Engineer: The target is the ribonuclease P protein component from Katanobacteria: MLPRQYRLTDDYDYRRVRRLGKIYQTPFFIISFAPSKDPKSIRFGFIVSKKIDKRAVIRNRVTRLMREMVSLSINNIPLGFDFVFIAKARMLNADLSLIKSAFSSFLTSFR

The starting design is a minibinder of 86 residues: MKTKKEKIDKIISLIKAAAPKLSQKLLDKVREELENDDDFLEEVYKLAEDYSIDDDLQALENFLANASAYSDLMEEVYKEAQKEKQ

Structure prediction before any mutation:
């Protein structure tokens, strides 16, 4: 589970990242990311649209899968950024291995 | 306070600002999807509230990129908009 200190919780911060951030596309989700005010912080937000699935239990499962992906990769993610993940429909049938691989490709682009 | 028509008109105006060469056929398909799917309309409008047609091109592109996750049609819009940049 992703610790609370890594969670983007403020509605203002979600809007800032989505509006002003850079966008990286994967088959499973979109990653919006922007510099954080605190260069030592790192925070993650997750959005799963009702368009993907109207059942909340399914959307919550998708969110938990993305949180686990981030948690497993946390030591490889550069500090000083806020990230918002926006799920695509393909997440409904994704497994952790596939999405972690897509996320790793994104993280390589930081280098 | 916003009517359904006003919400749809704002979304369409943002798409036009972000992709001025986009075909009217594709715009009409987007308008139809918005008119016929209230959950989709509400979620795209919630995104759209944070943007203005007067925003710079990066912000307008971010609107399309974020919206592209919400439907296959919006993904098609985004892909077509990317072709206009070349």
């Amino acid at each position: 589970m992703l610790p609370r200190q890594y969670r983007l919780t403020d509605d203002y911060d979600y809007r800032r990242v989505r509006r002003l951030g850079k966008i990286y596309q994967t088959p499973f989700f979109i990653i919006s990311f922007a510099p954080s005010k605190d260069p030592k912080s790192i925070r993650f937000g997750f959005i799963v649209s009702k368009k993907i699935d109207k059942r909340a239990v399914i959307r919550n499962r998708v969110t938990r899968l993305m949180r686990e992906m981030v948690s497993l990769s946390i030591n490889n993610i550069p500090l000083g950024f806020d990230f918002v993940f926006i799920a695509k429909a393909r997440m409904l049938n994704a497994d952790l291995s596939l999405i972690k691989s897509a996320f790793s490709s994104f993280l390589t682009s930081f280098r | 306070m916003k009517t359904k028509k006003e919400k749809i008109d704002k979304i369409i105006s943002l798409i036009k600002a972000a992709a001025p060469k986009l075909s009217q056929k594709l715009l009409d398909k987007v308008r139809e999807e918005l008119e016929n799917d209230d959950d989709f309309l509400e979620e795209v409008y919630k995104l759209a509230e944070d943007y203005s047609i007067d925003d710079d091109l990066q912000a307008l592109e971010n609107f399309l990129a974020n919206a592209s996750a919400y439907s296959d049609l919006m993904e098609e819009v985004y892909k077509e908009a990317q072709k206009e940049k070349q």

How does it sit?

Analyst: All structures and binding outcomes here are computed predictions rather than measurements. The binder leans mainly on helices 3 and 4. In helix 4, A65, N66 and A69 cover a nonpolar patch formed by target strand residues I23, I30 and I86, while binder N62 hydrogen-bonds to the target backbone at R19 and G21. Around them, acidic binder residues pair with the target's R15, R19, K51, K54 and K88.

Engineer: What happens with F to W at position 40 of the binder?

Analyst: F40, in helix 3, rests against target K51. The variant is about as likely to bind, by the model, so the starting design remains the incumbent, the best so far. W40 meets the same lysine, and its larger ring apparently adds little.

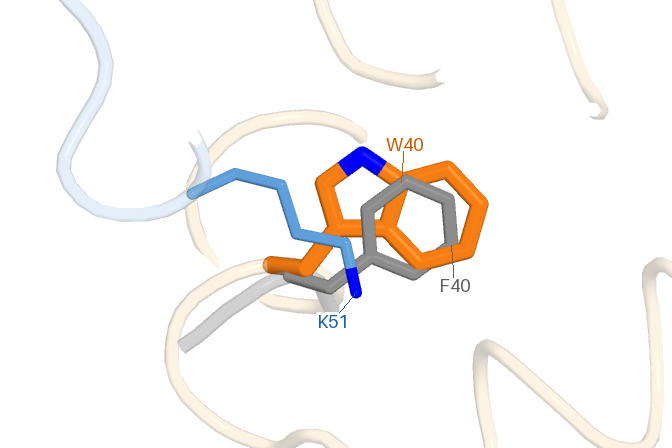
F to W at position 40 beside target K51, with the old side chain gray, the new one orange and target residues blue. In every panel, a dashed line is a polar contact in that particular model; the description keeps to bonds found in a majority of the models.

Engineer: And A to S at position 65?

Analyst: A65, in helix 4, sits against target I23. By the model, this design is far less likely to bind, and alanine stays. No reliable placement emerges, so the new contacts are unknown. A hydroxyl may be costly to bury against a nonpolar surface.

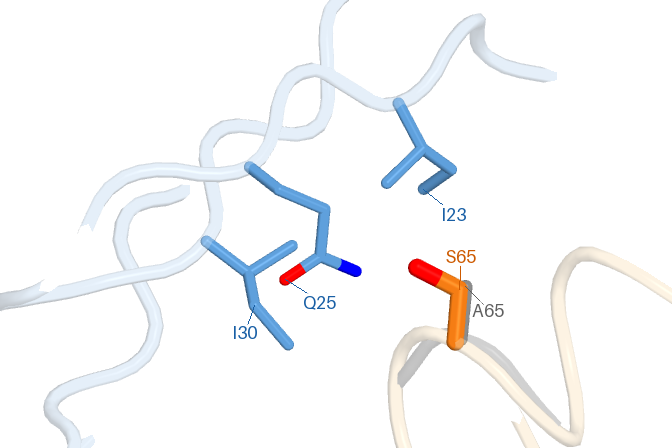
A to S at position 65, overlaid on the earlier design's pose, with target I23, Q25 and I30.

Engineer: What about A to I at position 59?

Analyst: A59, also in helix 4, only grazes target R19. The substitution makes binding more likely, by the model, and gives a new incumbent. I59 lies against target R19 and L20, probably filling space that alanine cannot reach. Despite its charged tip, arginine has a hydrocarbon stem suited to such packing.

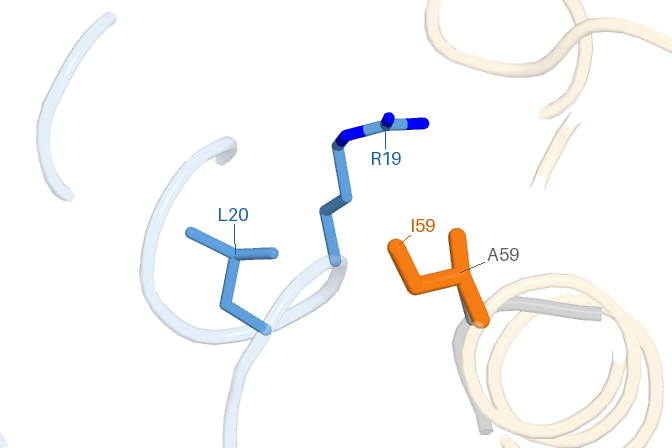
A to I at position 59, with target R19 and L20.

Engineer: Suppose the same site changes again, I to E at position 59?

Analyst: That replaces the side chain resting on target R19 and L20. The model finds the result far less likely to bind, so I59 stays. E59 forms a salt bridge with R19 but leaves L20. Nonpolar coverage seems worth more here than a charge pair.

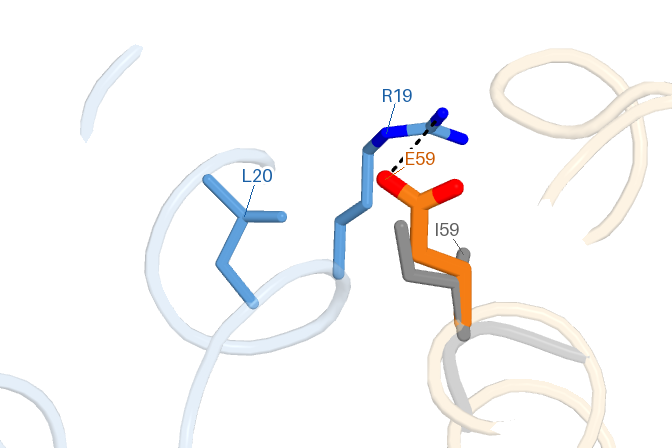
I to E at position 59, with target R19 and L20.

Engineer: How about I to P at position 53 with N to I at position 66?

Analyst: Loop residue I53 has no lasting target contact. N66 lies against target R18 and I86, hydrogen-bonding to S32 and the backbone of R18. The pair is more likely to bind, by the model, and both substitutions carry forward.

P53 also stays off the target, while I66 nestles among target R18, I23 and I86. Target R18 gains a salt bridge from binder D50 and a hydrogen bond to its backbone from binder N62, but loses its bond to binder Y70. Binder E33 and A69 release target K51 and I86, respectively. Isoleucine plausibly suits this greasy patch, though proline could help by stiffening the loop, and the step cannot separate them.

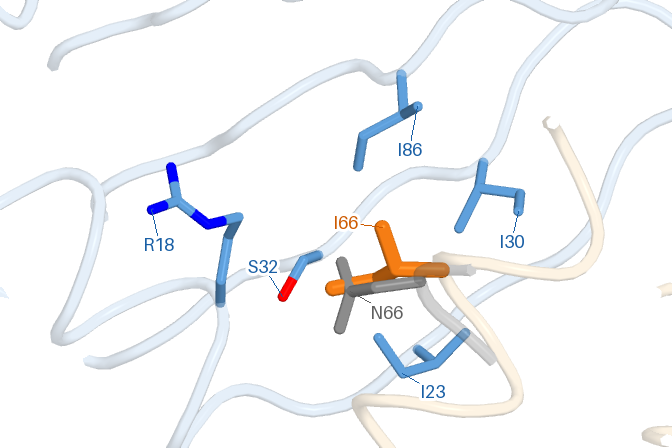
N to I at position 66, with target R18, I23, I30, S32 and I86.

Engineer: What of Y to N at position 51 with A to S at position 69?

Analyst: Y51, in a loop, leans on target R19, and A69 on target I30. Binding is less likely, by the model, and neither is kept. N51 hydrogen-bonds to R19, while S69 merely brushes I30 and its neighbours. Target R18 gains contact with binder L47 but loses its links to binder D50 and N62. Reduced nonpolar packing at either site could be responsible.

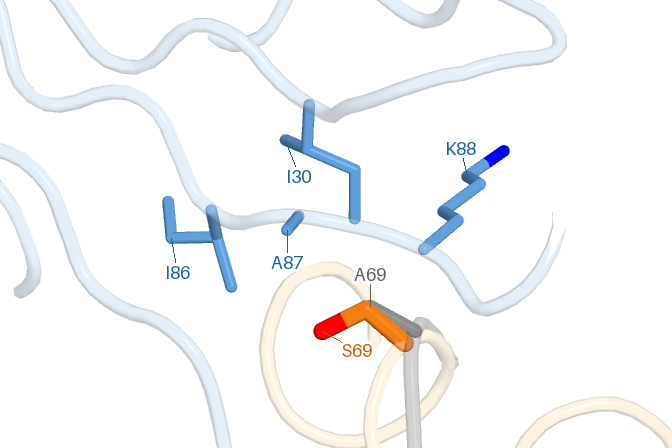
A to S at position 69, with target I30, I86, A87 and K88.

Engineer: And E to M at position 84?

Analyst: E84, in helix 5, has no persistent partner on the target. The modelled chance of binding is about the same, and the incumbent stands. M84 finds no partner either, which probably explains it.

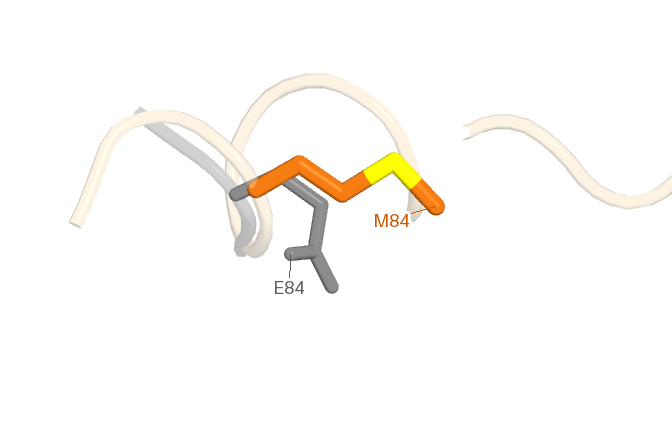
E to M at position 84, with no target residue near enough to draw.

Engineer: What follows from E to Y at position 33 plus I to Y at position 59?

Analyst: E33, in helix 2, now only skims target K51, while I59 covers target R19 and L20. This variant is far less likely to bind, by the model, and is dropped. Y33 makes no stable contact, Y59 keeps only L20, and binder N62 loses its bond to the backbone of target R18. A bulky ring may fit position 59 poorly, though the other substitution could contribute.

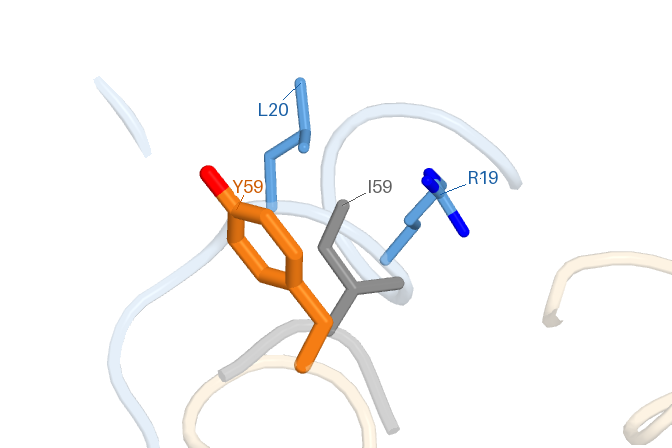
I to Y at position 59, with target R19 and L20.

Engineer: How does K to E at position 5 fare?

Analyst: K5, in helix 1, does not engage the target. The model sees binding as roughly equally likely, so lysine remains. E5 is also unengaged, suggesting that an acid away from the interface does little, even against a basic target.

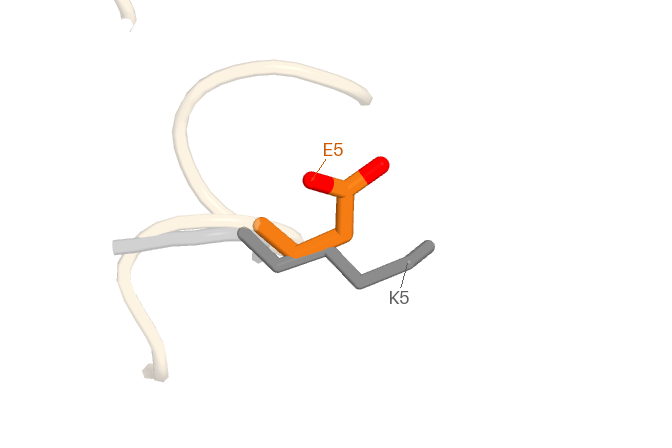
K to E at position 5, with no target residue near enough to draw.

Engineer: And N to D at position 62?

Analyst: N62 hydrogen-bonds to the target backbone at R18, R19 and G21, and touches target I23. By the model, the variant is far less likely to bind, so asparagine stays.

D62 still touches I23, but those hydrogen bonds vanish. The likely reason is that asparagine's amide can donate to backbone carbonyls, whereas charged aspartate cannot. Elsewhere, binder D50 and I59 lose target R18 and L20, and binder D39 shifts from target K54 to K50. New salt bridges from binder E33 and K46 to target K51 and D11 apparently cannot compensate.

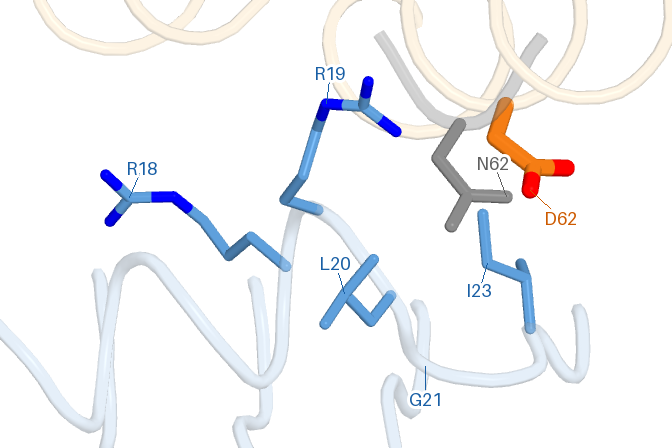
N to D at position 62, with target R18, R19, L20, G21 and I23.

Engineer: What about A to L at position 67 with S to T at position 71?

Analyst: Neither A67, in helix 4, nor S71, in the following loop, holds a target contact. The combination is more likely to bind, by the model, and becomes the incumbent.

T71 now meets target K51, while L67 stays off the target. Binder L47 settles against target R18, although binder N62 loses its bond to that residue's backbone and binder D39 parts from target K54. Threonine's extra methyl may add packing, or leucine may steady the helix, but neither can be credited alone.

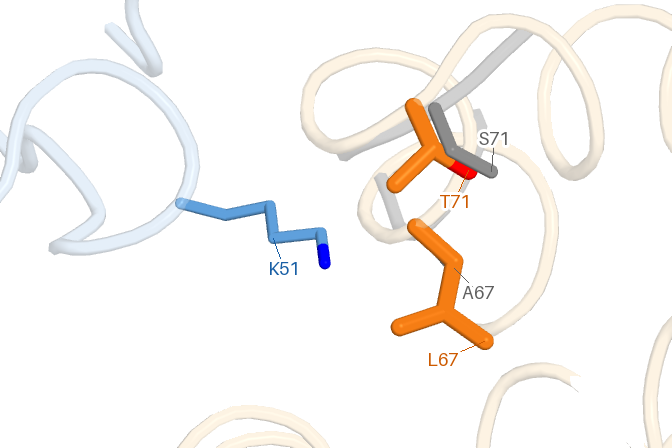
S to T at position 71 and A to L at position 67, with target K51.

Engineer: Take F to K at position 40 with E to L at position 43. What then?

Analyst: Both are in helix 3, where F40 rests on target K51 and E43 touches and hydrogen-bonds to target S49. Binding becomes far less likely, by the model, and both are discarded.

K40 has no stable contact, and L43 meets target S49 and K51 without the hydrogen bond. Binder D37, L47 and Y70 lose target K51, R18 and S49, respectively, though binder I66 picks up target I23. Adding positive charge and removing an acid near the target's lysines probably hurts, as may losing the ring or the hydrogen bond.

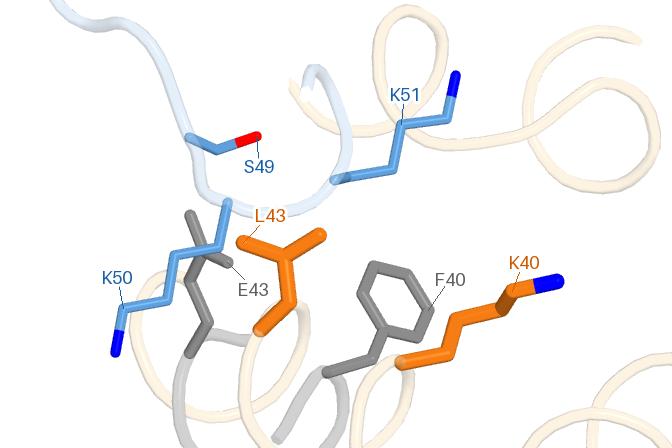
E to L at position 43 and F to K at position 40, with target S49, K50 and K51.

Engineer: And K to L at position 85?

Analyst: K85, in helix 5, makes no sustained target contact. The design is about as likely to bind, by the model, and the incumbent holds. L85 likewise seems to lie outside the interface.

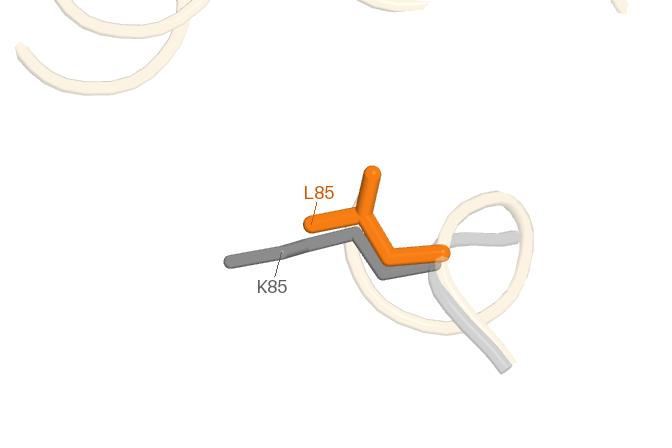
K to L at position 85, with no target residue near enough to draw.

Engineer: What does E to M at position 61 do?

Analyst: E61 belongs to helix 4 but has no regular target partner. The predicted likelihood of binding is essentially unchanged, so glutamate stays. M61 gains no partner, presumably because this position faces away from the target.

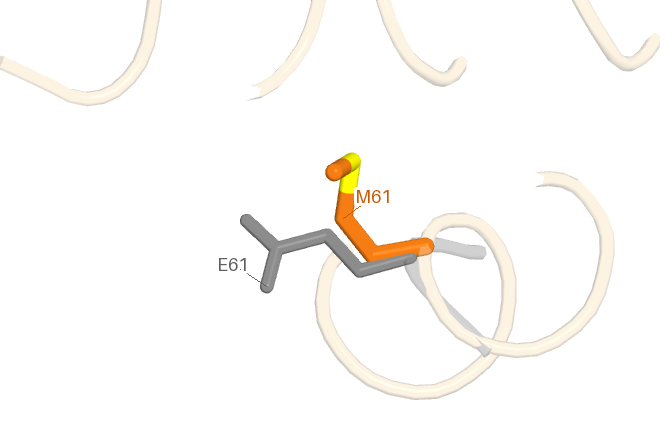
E to M at position 61, with no target residue near enough to draw.

Engineer: How about D to E at position 50 with Y to F at position 70?

Analyst: D50, in helix 3, lies against target R15, forms salt bridges with R15 and R18, and makes a backbone hydrogen bond to R19. Y70, in helix 4, touches target S49 and I86. By the model, binding is about equally likely, and neither is adopted.

E50 keeps everything except the R15 salt bridge, F70 preserves the ring's contacts, and binder N62 regains the backbone of target R18. The tyrosine hydroxyl looks dispensable in this pairing.

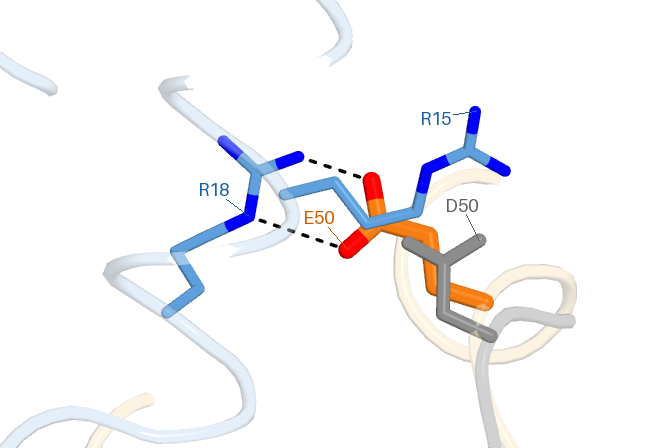
D to E at position 50, with target R15 and R18.

Engineer: And D to T at position 50?

Analyst: This step again replaces the aspartate engaging target R15, R18 and R19. The model rates it about as likely to bind, and D50 remains. T50 keeps the R15 packing and the backbone bond without the salt bridges, while binder E33 pairs with target K51 again. Since aspartate, glutamate and threonine all serve, charge here seems optional.

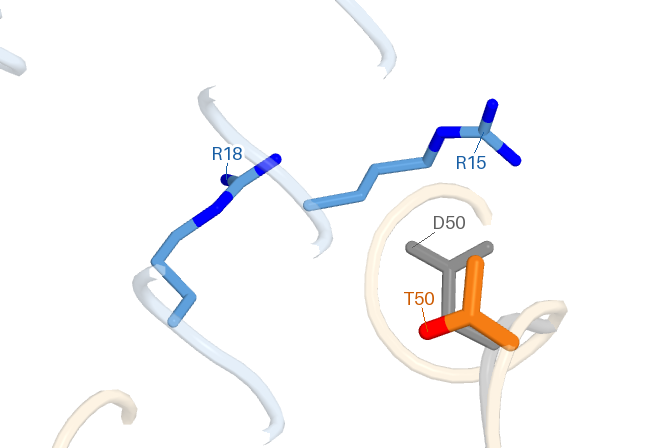
D to T at position 50, with target R15 and R18.

Engineer: What of L to E at position 57 with Y to H at position 70?

Analyst: L57, in helix 4, has no settled target contact, while Y70 rests on target S49 and I86. Binding is neither clearly more nor less likely, by the model, so the incumbent stays. E57 remains off the target, H70 keeps only S49, and binder D50 loses its salt bridge to target R18. The contacts do not explain why these losses are tolerated.

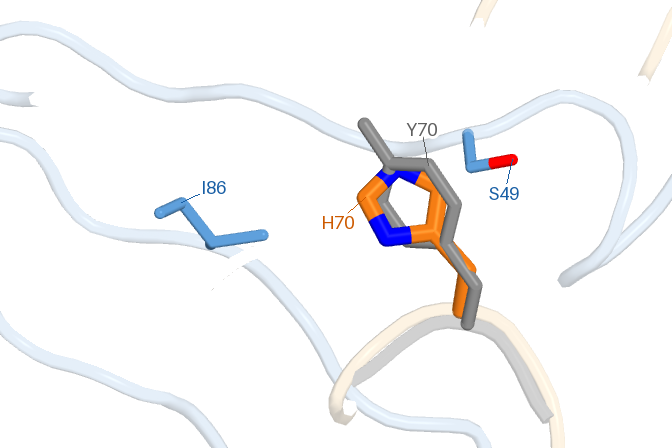
Y to H at position 70, with target S49 and I86.

Engineer: Which design is best overall?

Analyst: It carries P53, I59, I66, L67 and T71. By the model, it is far more likely to bind than the start, and its interface is confidently predicted. Its sequence is: MKTKKEKIDKIISLIKAAAPKLSQKLLDKVREELENDDDFLEEVYKLAEDYSPDDDLQILENFLAILSAYTDLMEEVYKEAQKEKQ

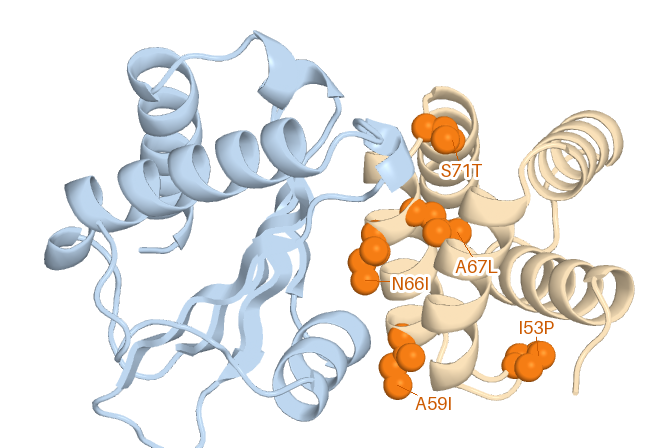
The final complex, with the target pale blue, the binder pale orange and side chains that differ from the start as orange spheres.

Engineer: So what does this target want from a binder?

Analyst: The predictions favor a largely nonpolar face on helix 4 with a precise polar anchor. Binder position 62 needs a hydrogen-bond donor, asparagine here, for the target backbone at R19 and G21. Position 59 does best with isoleucine spanning target R19 and L20, and position 65 with alanine against target I23. Binder I66 and A69 over the target's strands, and T71 beside target K51, are supported only by paired substitutions, as are P53 and L67 outside the interface.

On helix 3, the predictions favor keeping F40 and E43 together against target K51 and S49, with tryptophan also acceptable at 40. Binder positions 50 and 70 tolerate some variety, and single substitutions away from the interface offer little.

They argue against acids at binder positions 59 and 62, despite the nearby arginines, and against serine at 65. With less certainty, they also discourage tyrosine at 59, asparagine at 51, serine at 69, and a more positive surface facing the target's lysines.